Substitutions in a nanobody directed at a Chloroflexota host attachment protein

A glutamine, its polar side chain set between a valine and an isoleucine, marked the site examined on the host attachment protein from Chloroflexota. The binder was a nanobody of 113 residues. Nothing was measured in the laboratory; all structures and effects on binding were computed.

Target sequence: MTNNIGLWIDRKKAILVIQGKQGEEIQKIESGVERRIADRGTSHARSRYSAEHQQGDDQLDKKFTEQLNKFYDKVIAQLRRTEAVLIFGPGEAKSELEKRIAHGKVKVQIVGVETADKMTERQIATKVRNHFNKSIH

Starting nanobody sequence: QVQLVESGGGLVQPGRSLRLSCAASGYTIKNYSSAWYRQAPGKQRELVASITHSGSTNYADSVKGRFTISRDNGKNTVYLQMNSLKPEDTAVYYCNVGYPRYWGQGTQVTVSS

Modelled complex:
Amino acid sequence: MTNNIGLWIDRKKAILVIQGKQGEEIQKIESGVERRIADRGTSHARSRYSAEHQQGDDQLDKKFTEQLNKFYDKVIAQLRRTEAVLIFGPGEAKSELEKRIAHGKVKVQIVGVETADKMTERQIATKVRNHFNKSIH
Amino acid sequence: QVQLVESGGGLVQPGRSLRLSCAASGYTIKNYSSAWYRQAPGKQRELVASITHSGSTNYADSVKGRFTISRDNGKNTVYLQMNSLKPEDTAVYYCNVGYPRYWGQGTQVTVSS
Repeated sequence: MTNNIGLWIDRKKAILVIQGKQGEEIQKIESGVERRIADRGTSHARSRYSAEHQQGDDQLDKKFTEQLNKFYDKVIAQLRRTEAVLIFGPGEAKSELEKRIAHGKVKVQIVGVETADKMTERQIATKVRNHFNKSIH
Repeated sequence: QVQLVESGGGLVQPGRSLRLSCAASGYTIKNYSSAWYRQAPGKQRELVASITHSGSTNYADSVKGRFTISRDNGKNTVYLQMNSLKPEDTAVYYCNVGYPRYWGQGTQVTVSS
């Protein structure tokens, strides 16, 4: 058994297009991660307690990173029966996911990592279909 | 239109070296994996070596330590350095970019006394 997956990803969600023998399936995985920027929206007003705010910010950064990694692990769990994966998206999540796949035990071939802006599910599905369903010699 | 053109194949004696090149046009390879596959007569096509967009490499056990995959993004070209060639390495070698999408037409490598 094998399938191929193309996925659009940012730090808030992943949209997986699964290309298998039974056809195409779309799955969504949400990170549930709170935006760190909102917690830092008042950082320009910091006063003489910068060290305490930095320690608090460091704790929030560590929790944010831990939550992101849990999100990436949920995505990677979907790759257990996957021969090849195409990863694309607008920000740093695509590279962070790639690195986590490389350090893990899942034997999937990462066939591309592309920058892509916001896309509809239809656009994502079309991109994935075009990549995996057209071998060109 | 996309083309992958392999070169560097030929007939060589065992223990010698060859360097294969795969020049891509119409398609930028830097964001994709590149790979070399080979197919010997009567056998299925097999992965020989791959390199990810970030530069990580993987090799078939039969070629580890003898073959090296590399690429030059500026020249849009992927390479396979083949050292210590054996008769068992005789095959048509195919370049692939963005598996399973783009393939070259192949270049023959023959290792014979």

Residues were numbered sequentially along each chain, without an antibody numbering scheme. In the starting model, the nanobody's first binding loop, CDR1, ran along target residues Val111 to Glu114. CDR2 reached target Glu98, while CDR3 met the glutamine, Gln109, and the target's C-terminal segment. Each mutant was made from, and compared with, the best design so far, termed the baseline.

The first mutant combined His53 to Trp with Arg101 to His. His53 had hydrogen-bonded to target Glu98 and rested on Val113, while Arg101 had lain against target His131 and paired its backbone with that of Ile136. The resulting binder was predicted to grip the target far less firmly than the baseline. No reliable bound arrangement emerged, and the effects of the two substitutions could not be separated.

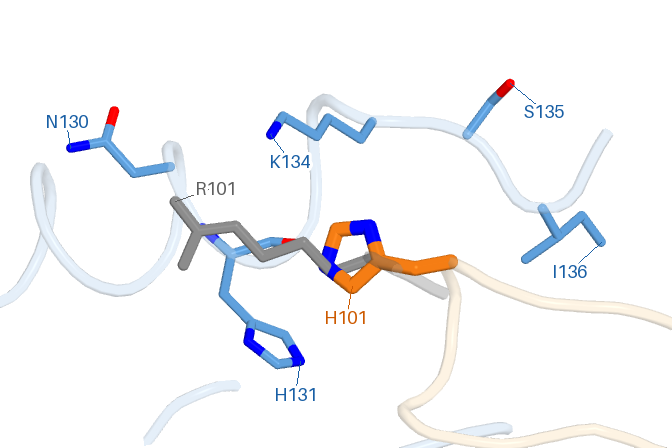
Arg101 to His near target His131, Lys134 and Ile136, with the old side chain gray, the new one orange and target residues blue. In every panel, a dashed line is a polar contact in that particular model; a bond that most other predictions lack is treated as absent in the text.

Tyr32 to Gly was paired with Thr52 to Leu. Tyr32 had contacted target Leu86, Gly112 and His131 and hydrogen-bonded to Glu114; Thr52 had only grazed target Glu98 and Ile110. The pair yielded a much looser binder in the model, with no dependable placement. Loss of the ring, added loop flexibility or crowding by leucine could each have contributed.

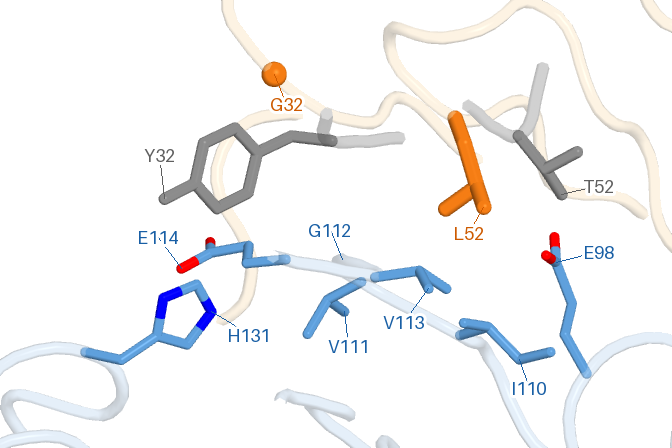
Tyr32 to Gly and Thr52 to Leu, with target Glu98, Ile110, Glu114 and His131.

His53 to Met altered only the CDR2 residue that had met target Glu98 and Val113. Put simply, it was predicted to make the binder stick less tightly. The new contacts were uncertain, but methionine could not have replaced the imidazole as a hydrogen-bond donor to the glutamate, which may have mattered in this arrangement.

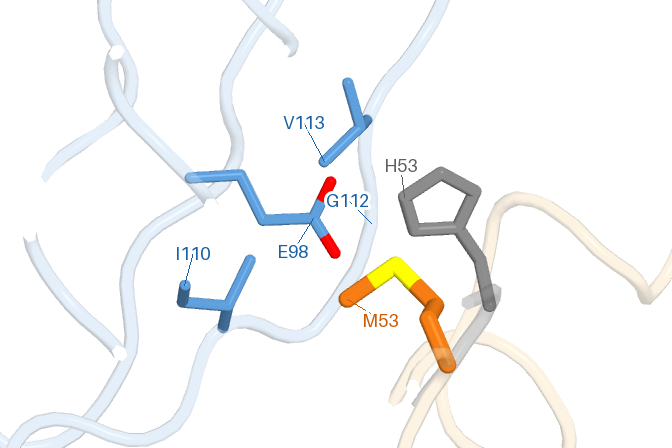
His53 to Met beside target Glu98, Ile110 and Val113.

In CDR3, Arg101 to Pro accompanied Tyr102 to Ile. Both original residues had engaged target Ile136, the arginine through its backbone and the tyrosine through packing. The computed grip was far weaker than that of the baseline, and the complex was poorly defined. Proline, lacking an amide hydrogen, may have disrupted the backbone pairing, although it was not tested alone.

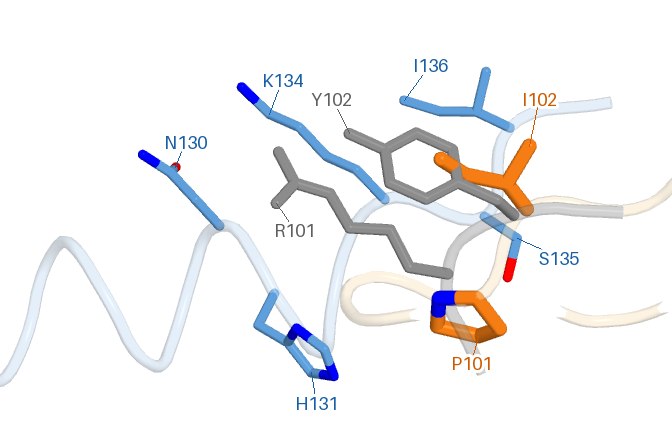
Arg101 to Pro and Tyr102 to Ile, overlaid on the baseline pose near target His131 and Ile136.

Arg101 to Glu reversed the charge of the side chain lying against target His131. This substitution yielded a far looser predicted binder, for which no trustworthy contacts could be assigned. Since glutamate could still form backbone hydrogen bonds, the result suggested that the length or charge of arginine also mattered.

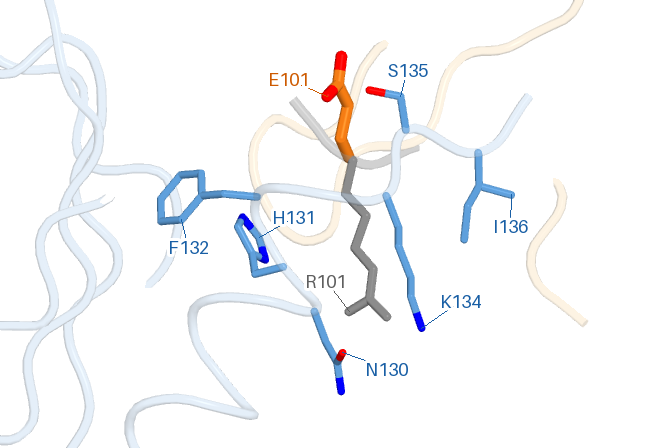
Arg101 to Glu, overlaid on the baseline pose near target His131, Lys134 and Ile136.

Ser54 to His and Pro100 to His were introduced together. Ser54 had hydrogen-bonded to target Glu98, and Pro100 had rested on target Phe132 with its backbone bonded to Ser135. The mutant was expected to stick much less tightly, and its position on the target was unresolved. Histidine may have been too bulky in place of serine, or CDR3 may have needed the rigidity of proline.

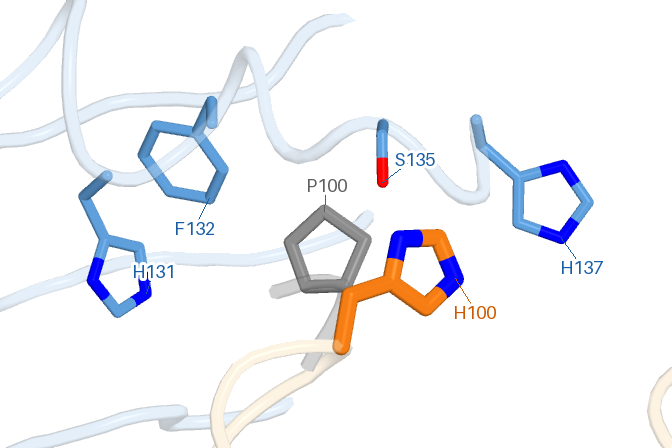
Pro100 to His among target His131, Phe132, Ser135 and His137.

Tyr102 to Ser replaced the aromatic residue that had leaned on target Ile136. The binder was predicted to grip less firmly than the baseline. It adopted a different pose, in which Ser102 made no lasting contact with the target, suggesting that the ring had helped to seat CDR3 against the C-terminal segment.

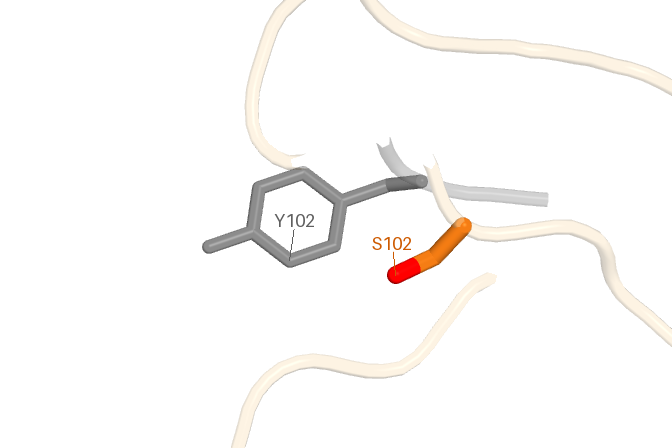
Tyr102 to Ser, with the earlier binder overlaid on the new pose and no target residue near enough to draw.

Ser33 to Asn was combined with Tyr99 to Lys. Ser33 had hydrogen-bonded to the backbone of target Val111. Tyr99 had nestled among target Glu83, Ala84, Gln109 and Val111, bonding to Glu83 and, through its backbone, to His131. The combination yielded a far looser binder in the calculation, without a credible binding geometry. Lysine might have complemented the glutamate, but would have offered no flat ring for the surrounding surface; the share due to asparagine was unknown.

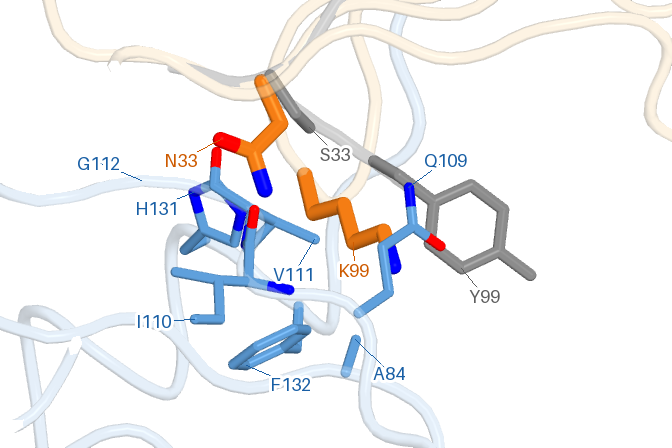
Ser33 to Asn and Tyr99 to Lys, overlaid on the baseline pose near target Ala84, Gln109 and Val111.

Tyr99 to His and Pro100 to Phe changed adjacent CDR3 residues, which had covered the patch around target Ala84 and the ring of target Phe132, respectively. In short, the pair was predicted to make the binder stick far less tightly. No convincing complex formed in the model. A smaller, more polar ring at the first position or lost loop constraint at the second could have been responsible.

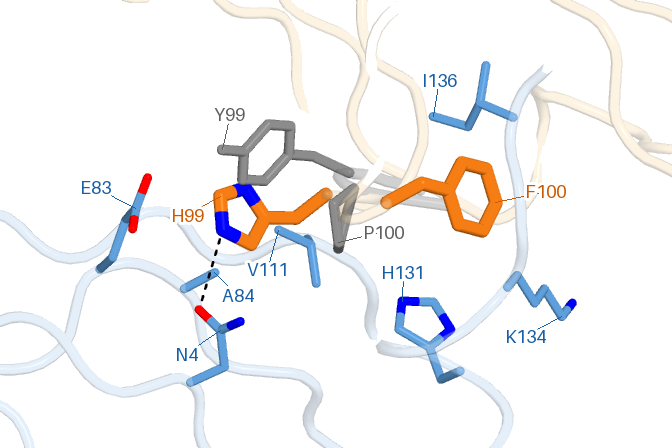
Tyr99 to His and Pro100 to Phe, with target Glu83, Ala84, Val111 and His131.

Asn31 to Ile came with His53 to Tyr. Asn31 had paired backbones with target Val113, which His53 had also touched while bonding to target Glu98. The modelled grip was much less firm than the baseline's, and the contacts could not be established. Branched isoleucine might have disturbed the backbone pairing, or the larger tyrosine ring might have fitted poorly.

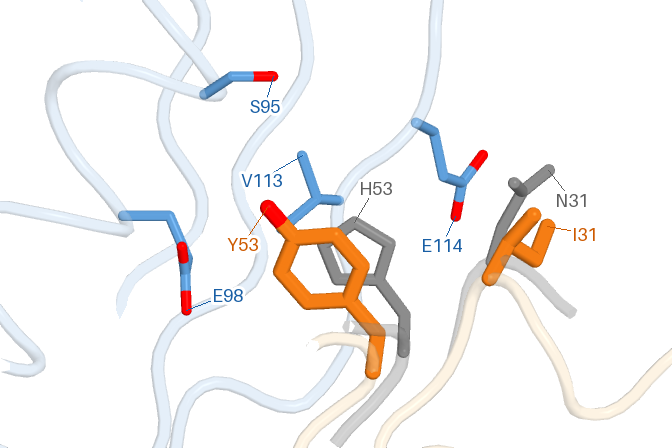
Asn31 to Ile and His53 to Tyr near target Glu98, Val113 and Glu114.

Ser33 to Thr and Gly98 to Leu enlarged two small binder residues. The serine had sat against target Val111, and the glycine backbone had hydrogen-bonded to target His131. Together they yielded a much looser predicted binder that could not be placed with confidence. Crowding was plausible at either position, since both lay where the binder backbone approached the target closely.

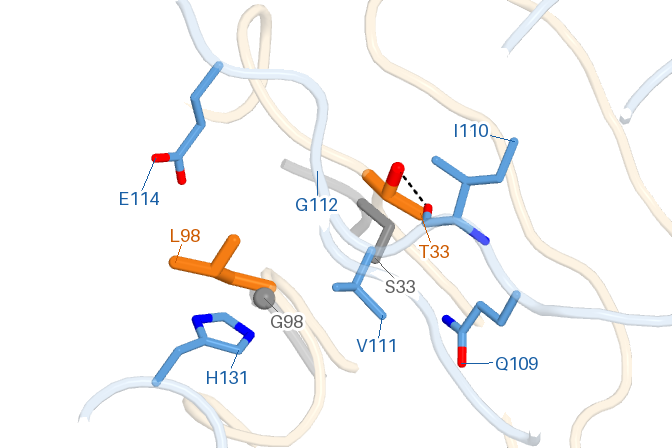
Ser33 to Thr and Gly98 to Leu, with target Gln109, Val111 and His131.

Tyr99 to Phe removed only the hydroxyl from the residue that had hydrogen-bonded to target Glu83. Put simply, the binder was expected to stick about as before, and the baseline was retained. Phe99 lost that bond but preserved the packing against target Glu83, Ala84, Gln109 and Val111, along with the backbone bond to His131. The ring therefore appeared to matter more than its hydroxyl.

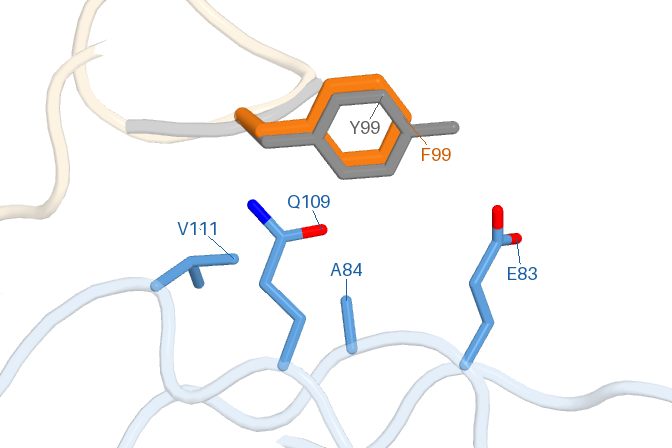
Tyr99 to Phe among target Glu83, Ala84, Gln109 and Val111.

Ser33 to Trp placed an indole where serine had bonded to the backbone of target Val111. This binder was predicted to grip far less firmly than the baseline. Although no clear pose was obtained, the single substitution supported the inference that this position had little room, consistent with the earlier mutants carrying asparagine or threonine there.

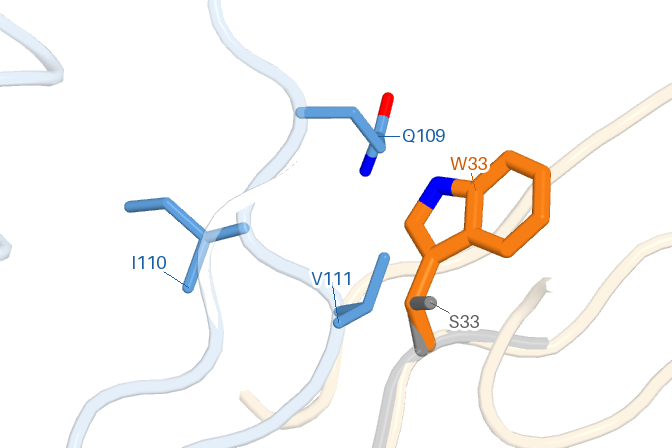
Ser33 to Trp beside target Gln109, Ile110 and Val111.

His53 to Gln was paired with Ser56 to Thr. His53 had engaged target Glu98 and Val113, whereas Ser56 had made no persistent contact. The pair yielded a tighter predicted binder, which became the baseline. Gln53 had no steady partner, but Thr56 now hydrogen-bonded to and lay against target Glu98. The nanobody also shifted, bringing its Ala35 against target Gln109 and its framework Tyr37 against target Glu83, with a hydrogen bond to Gln109. Binder Asn31 lost its bond to target Val113, and Tyr32 withdrew from target Gly112 and Glu114. Threonine, offering both a hydroxyl and a methyl group, may have taken over the glutamate from histidine, but neither substitution could be credited alone.

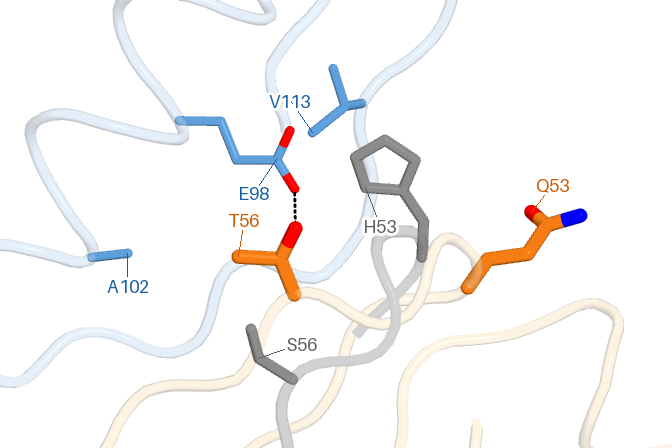
His53 to Gln and Ser56 to Thr, with target Glu98, Ala102 and Val113.

On this baseline, Thr52 to Phe was combined with Thr56 to Ser. Thr52 had rested on target Ile110, and Thr56 had held target Glu98. In plain terms, the mutant was predicted to stick much less tightly, and its binding mode was indeterminate. The phenyl ring may have been too large beside the isoleucine, or the loss of threonine's methyl group may have loosened the glutamate contact.

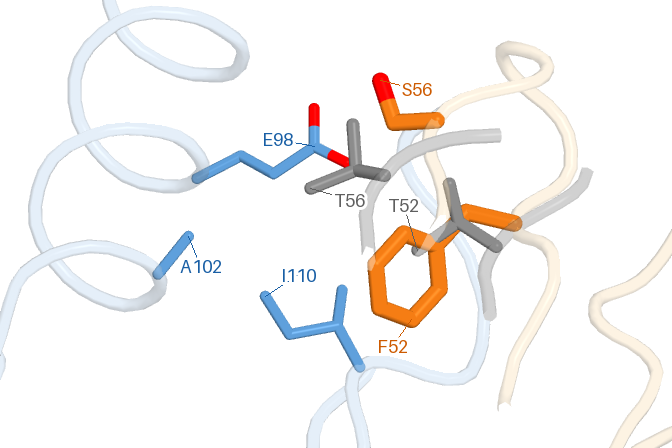
Thr52 to Phe and Thr56 to Ser near target Glu98, Ala102 and Ile110.

Tyr32 to Glu changed a CDR1 residue that had lacked a stable target contact since the shift. The resulting binder was computed to grip more firmly than the baseline and replaced it. Glu32 made no stable contact either, so the contacts did not explain the gain.

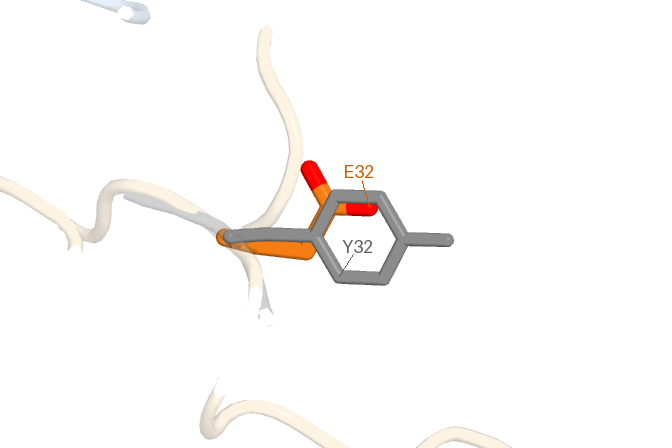
Tyr32 to Glu, with no target residue close enough to be shown.

Ser34 to Thr was made together with Ser54 to Gly. These serines had only brushed target Gln109 and Glu98, respectively. The pair yielded a tighter binder in the model and was carried forward. Thr34 remained at the margin of target Gln109, Gly54 had no regular contact, and binder Ser33 exchanged a hydrogen bond to the backbone of target Val111 for one to that of Ile110. A small adjustment of the loops may have helped, though it could not be assigned to either substitution.

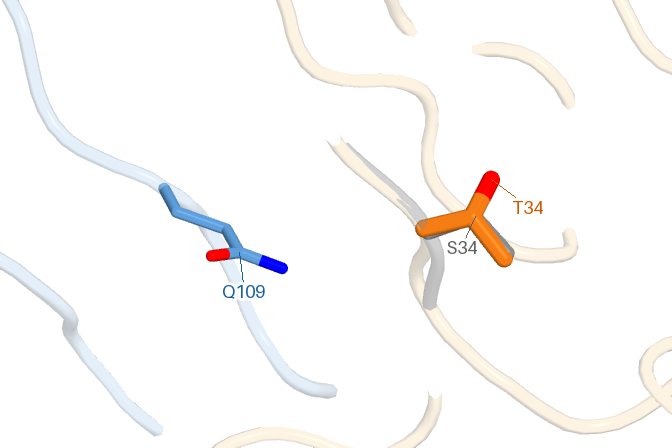
Ser34 to Thr beside target Gln109.

This mutant was the best design overall and was predicted to bind far better than the starting nanobody. It carried Tyr32 to Glu, Ser34 to Thr, His53 to Gln, Ser54 to Gly and Ser56 to Thr.

Final nanobody sequence: QVQLVESGGGLVQPGRSLRLSCAASGYTIKNESTAWYRQAPGKQRELVASITQGGTTNYADSVKGRFTISRDNGKNTVYLQMNSLKPEDTAVYYCNVGYPRYWGQGTQVTVSS

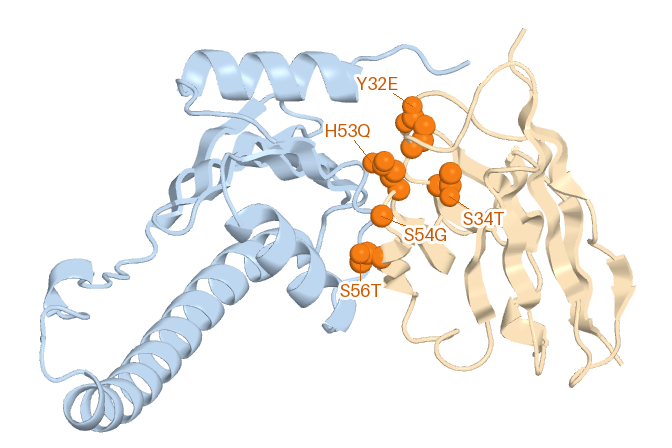
The whole final complex, with the target pale blue, the binder pale orange and side chains differing from the start as orange spheres.

Taken together, the predictions favored a binder that surrounded target Gln109 and covered its hydrophobic neighbours. In the final model, binder Ser33, Tyr37 and Asn96 hydrogen-bonded to the glutamine, while Ala35, Leu47, Ser50 and Tyr99 packed around it. The framework supplied complementary charges, Arg45 for target Glu83 and Glu46 for target Lys107, although neither was varied. In CDR1 and CDR2, the favored design kept a small serine at position 33 against the target backbone, a compact threonine at 52 on target Ile110, and a threonine at 56 as a donor to target Glu98. In CDR3, the predictions favored a six-membered aromatic ring at 99, with the hydroxyl dispensable in the starting pose, followed by proline, arginine and tyrosine along the target's C-terminal segment.

The clearest changes to avoid, each predicted to weaken binding on its own in the starting design, were tryptophan at binder position 33, methionine at 53, glutamate at 101 and serine at 102. Added bulk at 52, 53, 54 or 98 and replacement of Pro100 were also disfavored, though only on the evidence of paired substitutions. Positions 32, 53 and 54 needed no steady target contact once the nanobody had shifted, and there the predictions favored a design bearing flexible polar side chains or glycine.